# An antibody Fv against Leeia pyridoxamine 5'-phosphate oxidase

A helical arginine marks this site on pyridoxamine 5'-phosphate oxidase from Leeia, paired with glutamates from the starting antibody's heavy chain. The structures and binding outcomes here are all computed, not measured.

Target: MLIPADDIHRVLRQARKAALATHSARHPGFPHASWLPLCVAAAGDPLLLLSQLAEHTQNLQANPQASLLLTADDHLPATEQRRLTLLGSLTPVELEPEEQARYLRLQPDAAQFLALGDFRFYRMQVAHARLIAGFGRMGWQTGAQAAGLPWDARQEHAVLAQLDHPAVLGIDPYGLDYDNAGQRSRHEWPHATSEMTSLLAQARLWCDAH

Starting Fv: VH: QVQLQESGAEVMKPGASVKISCKATGYNITEYFIEWMKQRPGGGLEYIGEIFPVLDMLYYNEKFKGKATFTADTSSNTAYMQLSSLTSEDSAVYYCARSDGAFEYWGQGTTLTVSS VL: DIELTQSPATLSVTPGDSVSLSCRASQSVSVLLHWYQQKSHEPPRLLIKYVYQLESGIPSRFSGSGSGTDFTLSINSVETEDFGMYFCGQTRYRPITFGGGTKLEIK

Co-folded model of the target and the binder:
């Protein structure tokens, strides 16, 4: 069964952490699992901040094919949480200033790791996605059909600046991330859109109520 | 109903400056990026950069830093591009476009001829 | 800068033929690739946004496919108004870049 890209990206944008699976170079034939903070770029790509000294980073240098497993609905029992597996190539990237600023708004603890100097951003180019949503609802999506609604960090910056709301950390086609008493929370849009004026209008309604 | 009207053709001498206008009708320029492009005769499109007028958010392609300067007047709903220190290499058609992801609406183009 | 390579440079066809135009990116641009048409003495016109999304007023004989690095614009049953230049453009990375174009001309 094919799962709609919007369902995939609603889960992806909610996730804060992921299990990373790499091909072990030290122990050939075995997968290597790591548990890491996850951020999603404005455009929808998974982003990781990885030490160049870490085992998983050395594995990726030998073979960039990797898997990410992540969950949504952290408030629910584990058997009811939506689970998303992403397969793709995870390779180094230099972030544009707006995207790095976005990463730090959503993952402020990352600033300490950037200061260490041996960390680099990695981006997954997603080839396949598998969603498990409970009650037997599960399926795959592949290639371009797994891509979400398009967006970029400069569009986000323009919308955020027009809102001028101190609690809003990020805006994307599927929702809004905000600071709720020192914790990141997320509000999902009733109607996903990549149109800046529609996103601004929905965000203004949220801002007026909060 | 969205329309971008550029200023008319210009003939300039080397070393001069020119200011090309892009007047928007049917929407408010504070809502969208304005993009600027160059096209030489028989050539492809070359991106100059962009402005988000209400926020003075600017991006210049490195090839055009020091050459192009973007401004906007929100009260007249008009974006501007100034090209300085003109040379014959600046002879081209220049387009403005409104952008929300792609370049959805284009001006008619402004032909610039730089000759001595 | 992302390089977009369009092929063929020129495509000569008879009205009624179906054609495919290729655009290849030097690295992945995801689905942030768009197709523009330019007729003589006119500005470019957006045909397809984000690989697949046909713009309002564009005939359904136009369609797009691809992702990542390889993209195709298809025209089913070319009509006489379709002759002109076709550019792909990517908006994933700054600077925004365009392909060199494919000229669609009558045979």
């Amino acid at each position: 069964m094919l799962i709609p890209a919007d369902d995939i990206h609603r889960v992806l944008r909610q996730a804060r952490k992921a299990a990373l699976a790499t091909h072990s170079a030290r122990h050939p034939g075995f997968p290597h699992a790591s548990w890491l903070p996850l951020c999603v770029a404005a455009a929808g790509d998974p982003l990781l901040l990885l030490s160049q000294l870490a085992e998983h980073t050395q594995n990726l240098q030998a073979n960039p094919q990797a898997s990410l497993l992540l969950t949504a609905d952290d408030h629910l029992p584990a058997t009811e949480q939506r689970r998303l597996t992403l397969l793709g190539s995870l390779t180094p990237v230099e972030l544009e200033p707006e995207e790095q600023a976005r990463y730090l708004r959503l993952q402020p603890d990352a600033a300490q790791f950037l200061a260490l100097g041996d960390f680099r951003f990695y981006r997954m180019q997603v080839a396949h996605a598998r969603l498990i949503a409970g009650f037997g609802r599960m399926g795959w999506q592949t290639g371009a059909q797994a891509a979400g609604l398009p967006w970029d960090a400069r569009q986000e910056h323009a919308v955020l600046a027009q809102l001028d709301h101190p609690a809003v950390l990020g805006i994307d086609p599927y929702g809004l991330d905000y600071d709720n008493a020192g914790q990141r929370s997320r509000h999902e849009w009733p109607h996903a859109t990549s149109e800046m004026t529609s996103l601004l209008a929905q965000a203004r309604l949220w801002c007026d109520a909060h | 109903q969205v329309q971008l009207q550029e200023s008319g053709a210009e003939v300039m001498k080397p070393g001069a400056s020119v200011k090309i206008s892009c007047k928007a009708t049917g929407y408010n320029i504070t809502e969208y990026f304005i993009e600027w492009m160059k096209q030489r005769p028989g050539g492809g499109l070359e991106y100059i950069g962009e402005i988000f007028p209400v926020l003075d958010m600017l991006y210049y392609n490195e090839k055009f830093k020091g050459k192009a300067t973007f401004t906007a007047d929100t009260s007249s709903n008009t974006a501007y591009m100034q090209l300085s220190s003109l040379t014959s290499e600046d002879s081209a058609v220049y387009y403005c476009a409104r952008s929300d992801g792609a370049f959805e609406y284009w001006g008619q183009g402004t032909t610039l001829t730089v000759s001595s | 800068d992302i390089e977009l390579t369009q092929s063929p440079a020129t495509l000569s066809v008879t009205p009624g033929d179906s054609v495919s135009l290729s655009c290849r990116a030097s690295q992945s641009v995801s689905v942030l690739l768009h197709w523009y048409q330019q007729k003589s003495h006119e500005p470019p016109r957006l045909l397809i946004k984000y690989v697949y999304q046909l713009e309002s007023g564009i005939p359904s004989r136009f369609s797009g496919s691809g992702s990542g690095t390889d993209f195709t614009l298809s025209i089913n049953s070319v009509e006489t108004e379709d002759f002109g230049m076709y550019f792909c453009g990517q908006t994933r990375y700054r600077p925004i870049t365009f392909g060199g174009g494919t000229k669609l001309e009558i045979k």

HC and LC denote the heavy and light chains, each numbered sequentially; unprefixed residues are the target's. The arginine is R154, and its partners are HC E35 and HC E50. Each variant is built on and compared with the template, the best design so far.

## LC L32F

This variant is predicted to bind more strongly and becomes the template. In CDR-L1, the leucine touches only P150, whereas phenylalanine also reaches A43. The broader ring probably covers this nonpolar patch better.

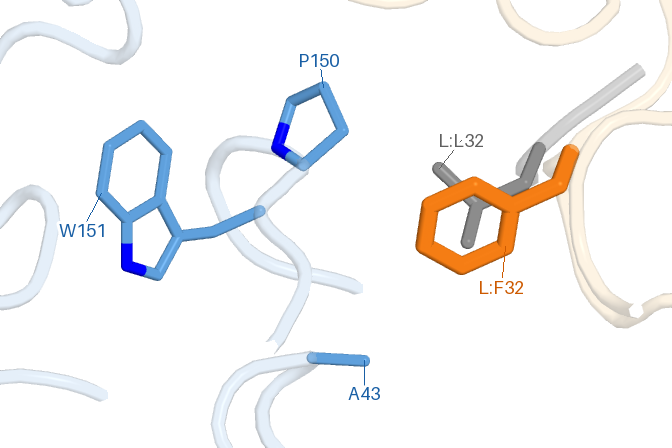
LC L32F near A43, P150 and W151, with the old side chain gray, the new orange and the target blue. Only one of the repeated predictions is pictured each time, with dashes for its possible hydrogen bonds; the discussion ignores those that don't recur across predictions.

## HC E35D with LC Y93N/R94P

Relative to the template, these mutations weaken the predicted interaction. HC D35 loses the salt bridge to R154, and LC N93 the hydrogen bond to R123. LC P94 touches E96 but cannot replace the arginine's bridges to E96 and E98. Any of these losses could contribute.

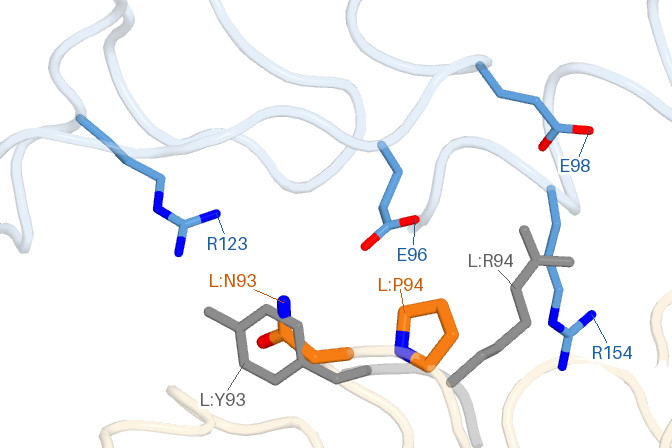
LC R94P and LC Y93N with E96, E98, R123 and R154.

## HC L55T/D100Y with LC R92L

The binding prediction improves, and all three mutations enter the template. The pose shifts. HC T55 trades contact with A158 and A161 for a hydrogen bond to H157. In CDR-H3, HC Y100 replaces an aspartate close to the like-charged E195, lying against W151, Q155, V159, E195 and M196 and hydrogen-bonding to the S194 backbone. LC L92 gives up both a bridge to D45 and an unfavorable approach to R123. This variant cannot apportion the credit.

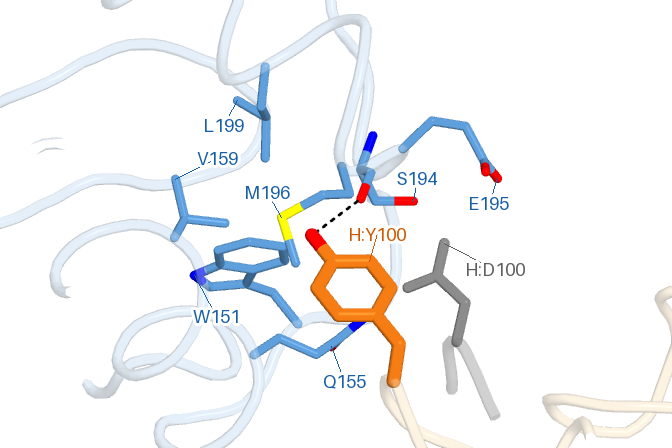
HC D100Y among W151, Q155, V159, S194, E195 and M196.

## HC E31D/T55V/S99A

The modelled outcome is a decline. Without their hydroxyls, HC V55 and HC A99 lose hydrogen bonds to H157 and R154, respectively. The pose shifts, taking HC 55 toward A161 and Q162, and HC 31 from Q162 to L200. The lost bonds are plausible causes.

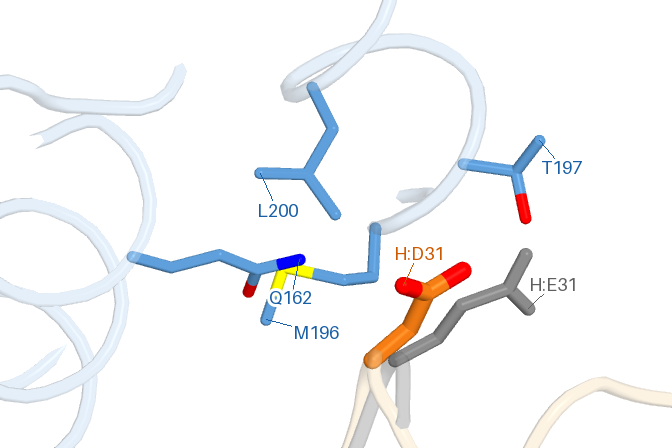
HC E31D with Q162, M196 and L200, the old binder overlaid on the new pose.

## HC Y100A

Under this mutation, predicted binding is worse. Alanine offers only a backbone hydrogen bond to Q155, suggesting that the tyrosine's broad contact matters.

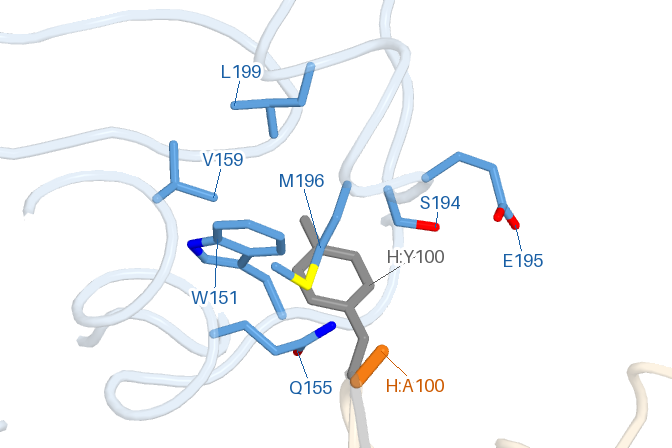
HC Y100A beside W151, Q155, V159 and M196.

## HC F33M/S99G/Y100N

This variant is expected to bind far more weakly. It removes the HC F33 ring from R154 and H157, the HC S99 hydroxyl from R154, and the HC Y100 ring from its patch. The model finds no reliable placement, so new contacts cannot be read.

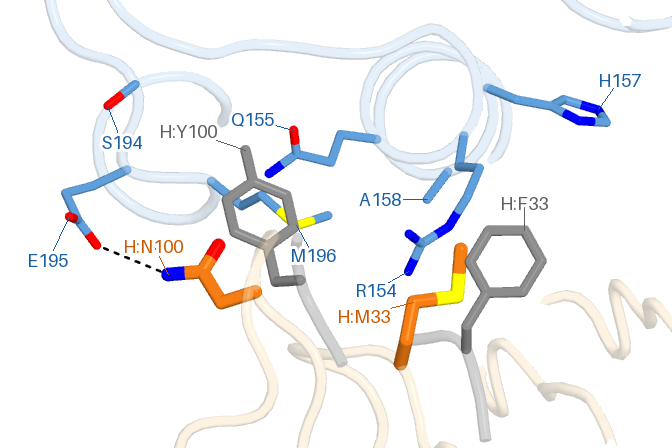
HC Y100N and HC F33M with R154, Q155, H157 and M196.

## HC E50T/G101D with LC S28E

These mutations make the computed interaction much weaker, and the antibody docks differently. The HC E50 salt bridge and HC G101 backbone hydrogen bond to R154 disappear. HC D101 only grazes A101, and LC 28 loses its faint contact with Q125. Disrupting the arginine's surroundings may explain the move.

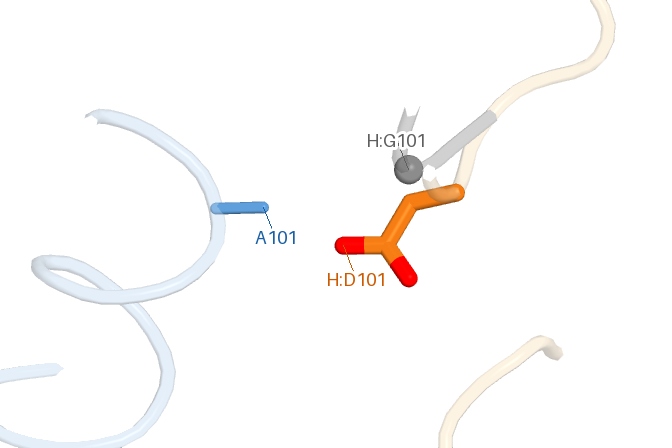
HC G101D near A101, the old binder overlaid on the new pose.

## HC S99Y

The binding prediction is essentially unchanged, so the template stays. Tyrosine keeps the serine's hydrogen bond to R154 and adds one to D152, but the HC E35 bridge is lost. Gain and loss may cancel.

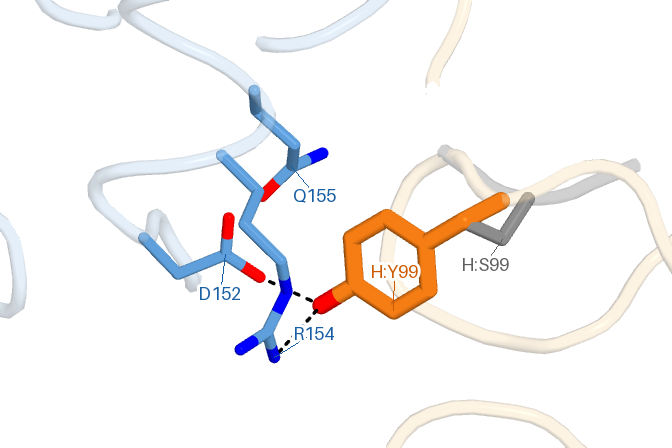
HC S99Y with D152, R154 and Q155.

## LC R94Y

The modelled outcome is no real change. The arginine bridges to E98 but sits near the like-charged R154; tyrosine rests against E96 and R154. Shedding the repulsion perhaps offsets losing the bridge.

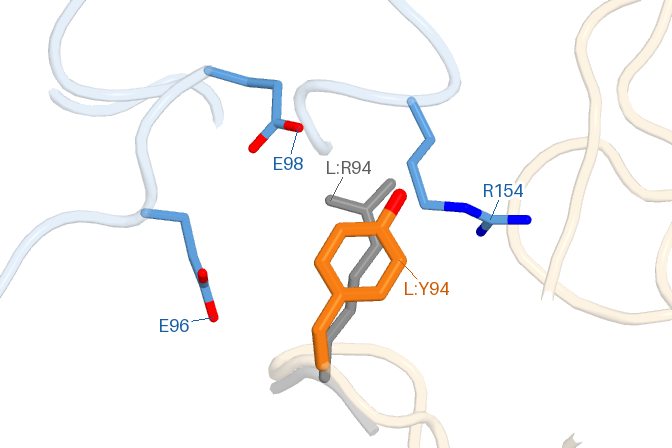
LC R94Y with E96, E98 and R154.

## LC Y93W

With this mutation, predicted binding is about the same. Either ring merely brushes R123, so extra aromatic surface apparently finds little to cover.

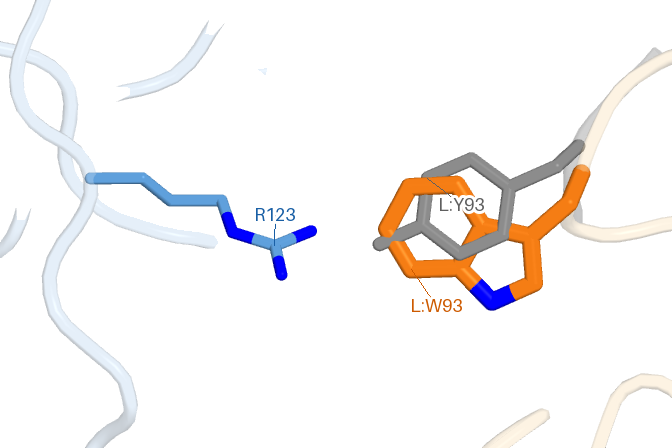
LC Y93W beside R123.

## HC E50D/S99Y with LC Y50V

This variant is predicted to bind more weakly. HC D50 still bridges to R154 but no longer lies against it, HC Y99 bonds to D152 instead of R154, and LC V50 still touches P150. The pose shifts and the HC E35 bridge goes. Since HC S99Y alone is neutral, suspicion falls on the other mutations or the combination.

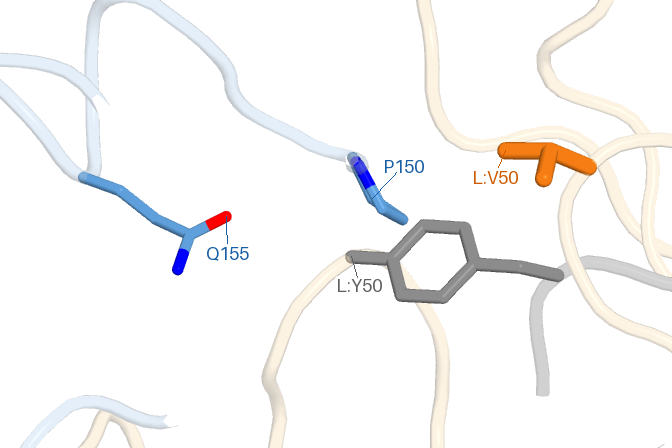
LC Y50V with P150 and Q155.

## HC Y100D

Restoring the aspartate weakens the predicted interaction. It hydrogen-bonds to Q155 and the M196 backbone, but loses W151 and V159 and puts negative charge beside E195. This supports a role for the tyrosine in the earlier gain.

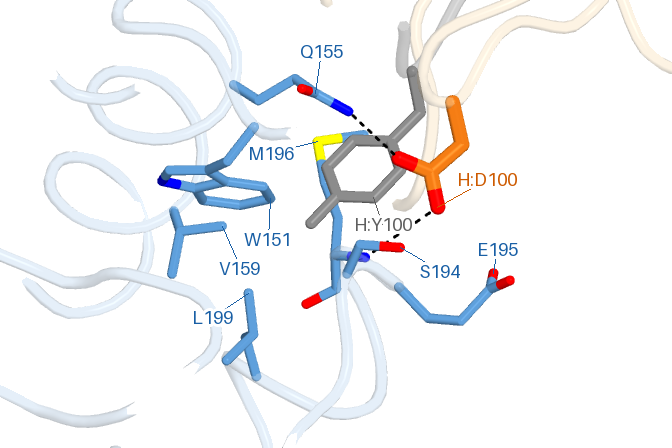
HC Y100D among W151, Q155, V159, E195 and M196.

## LC Y50V

The binding prediction falls sharply. Valine in CDR-L2 still touches P150, yet the pose shifts and HC F33 and HC F52 leave H157. The tyrosine ring may brace the antibody against the proline, though the contacts do not explain why valine fares worse alone than in combination.

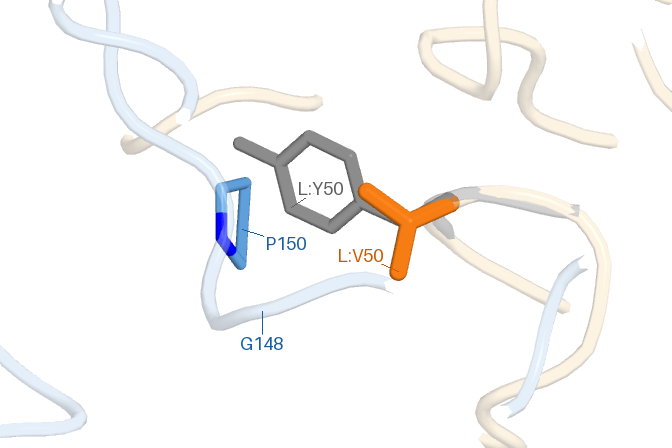
LC Y50V near G148 and P150, the old binder overlaid on the new pose.

## HC E35D

The computed outcome is little or no change. The shorter acid scarcely reaches R154, so this bridge seems dispensable while HC E50 remains. That points to LC Y93N/R94P, or the combination, in the earlier decline.

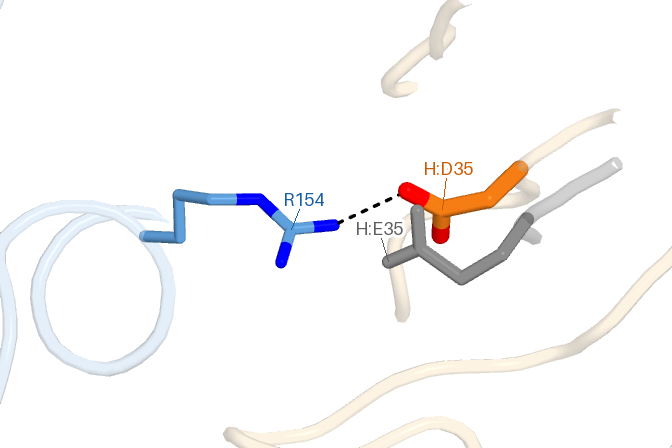
HC E35D beside R154.

## HC T55L

Under this reversion in CDR-H2, predicted binding is worse. Leucine cannot hydrogen-bond to H157 and finds no stable contact instead. Together with the valine variant, this suggests that the hydroxyl matters.

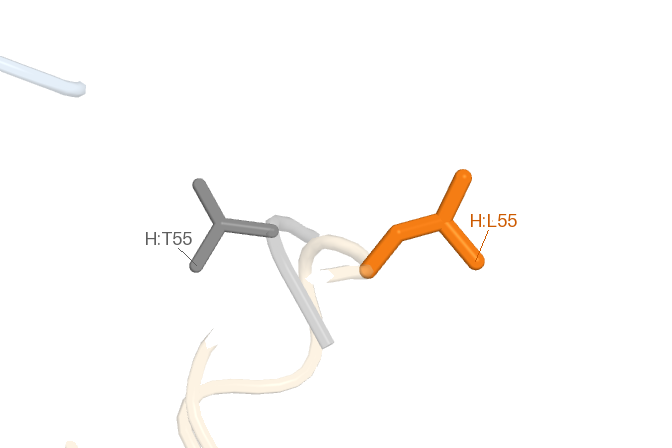
HC T55L, the old binder overlaid on the new pose, with no target residue close enough to draw.

## HC F33S/S99W/Y100K

This variant is expected to bind far more weakly, and it adopts another pose. HC S33 loses R154 and only skims H157. HC W99 trades the bond to R154 for P97, E98, A101 and H157, while HC K100 leaves the tyrosine's patch for P97. No single mutation can be blamed.

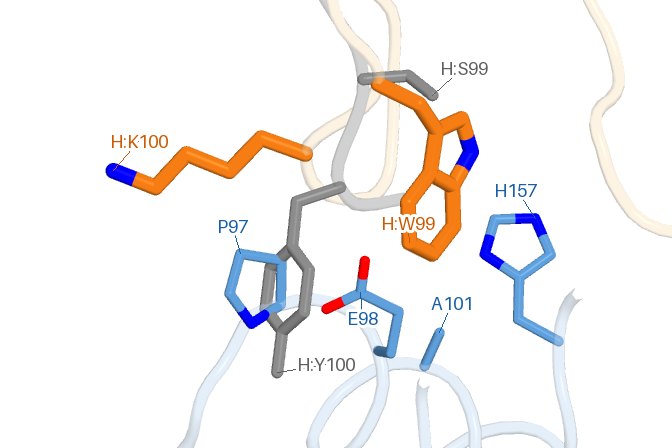
HC Y100K and HC S99W with P97, E98, A101 and H157, the old binder overlaid on the new pose.

## HC Y100E

Relative to the template, glutamate weakens the modelled interaction. Like alanine, it makes only a backbone hydrogen bond to Q155; length evidently does not substitute for the ring.

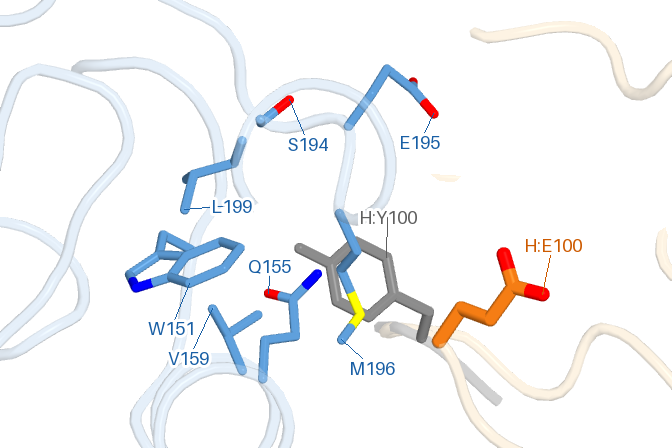
HC Y100E among W151, Q155, V159, E195 and M196.

## What the target wants from a binder

The best design carries HC L55T/D100Y and LC L32F/R92L. It is predicted to bind far better than the start, with a confidently modelled interface.

Final Fv: VH: QVQLQESGAEVMKPGASVKISCKATGYNITEYFIEWMKQRPGGGLEYIGEIFPVTDMLYYNEKFKGKATFTADTSSNTAYMQLSSLTSEDSAVYYCARSYGAFEYWGQGTTLTVSS VL: DIELTQSPATLSVTPGDSVSLSCRASQSVSVFLHWYQQKSHEPPRLLIKYVYQLESGIPSRFSGSGSGTDFTLSINSVETEDFGMYFCGQTLYRPITFGGGTKLEIK

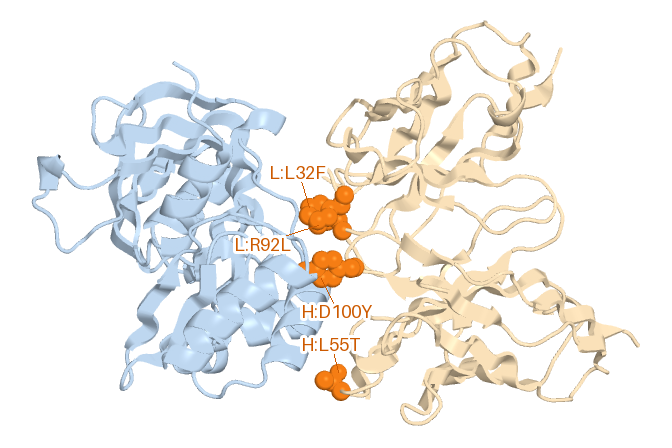
The final complex, target pale blue and binder pale orange, with side chains that differ from the start as orange spheres.

The predictions favor aromatic rings around the P150–W151 loop and the neighboring surface: phenylalanine at LC 32, tyrosine at LC 50, and tyrosine at HC 100, reaching across to V159 and M196. At HC 55 they favor threonine, whose hydroxyl can bond to H157.

R154 is held by the HC E50 carboxylate, the HC F33 ring, the HC S99 hydroxyl and the HC G101 backbone. Keeping these looks prudent, although the evidence comes from combined mutations, and tyrosine serves equally at HC 99. Aspartate at HC 35, tryptophan at LC 93 and tyrosine at LC 94 are each tolerated without gain. The contribution of LC R92L is never isolated.

The predictions argue against alanine or an acid at HC 100, leucine at HC 55, valine at LC 50, and removing several of R154's partners at once.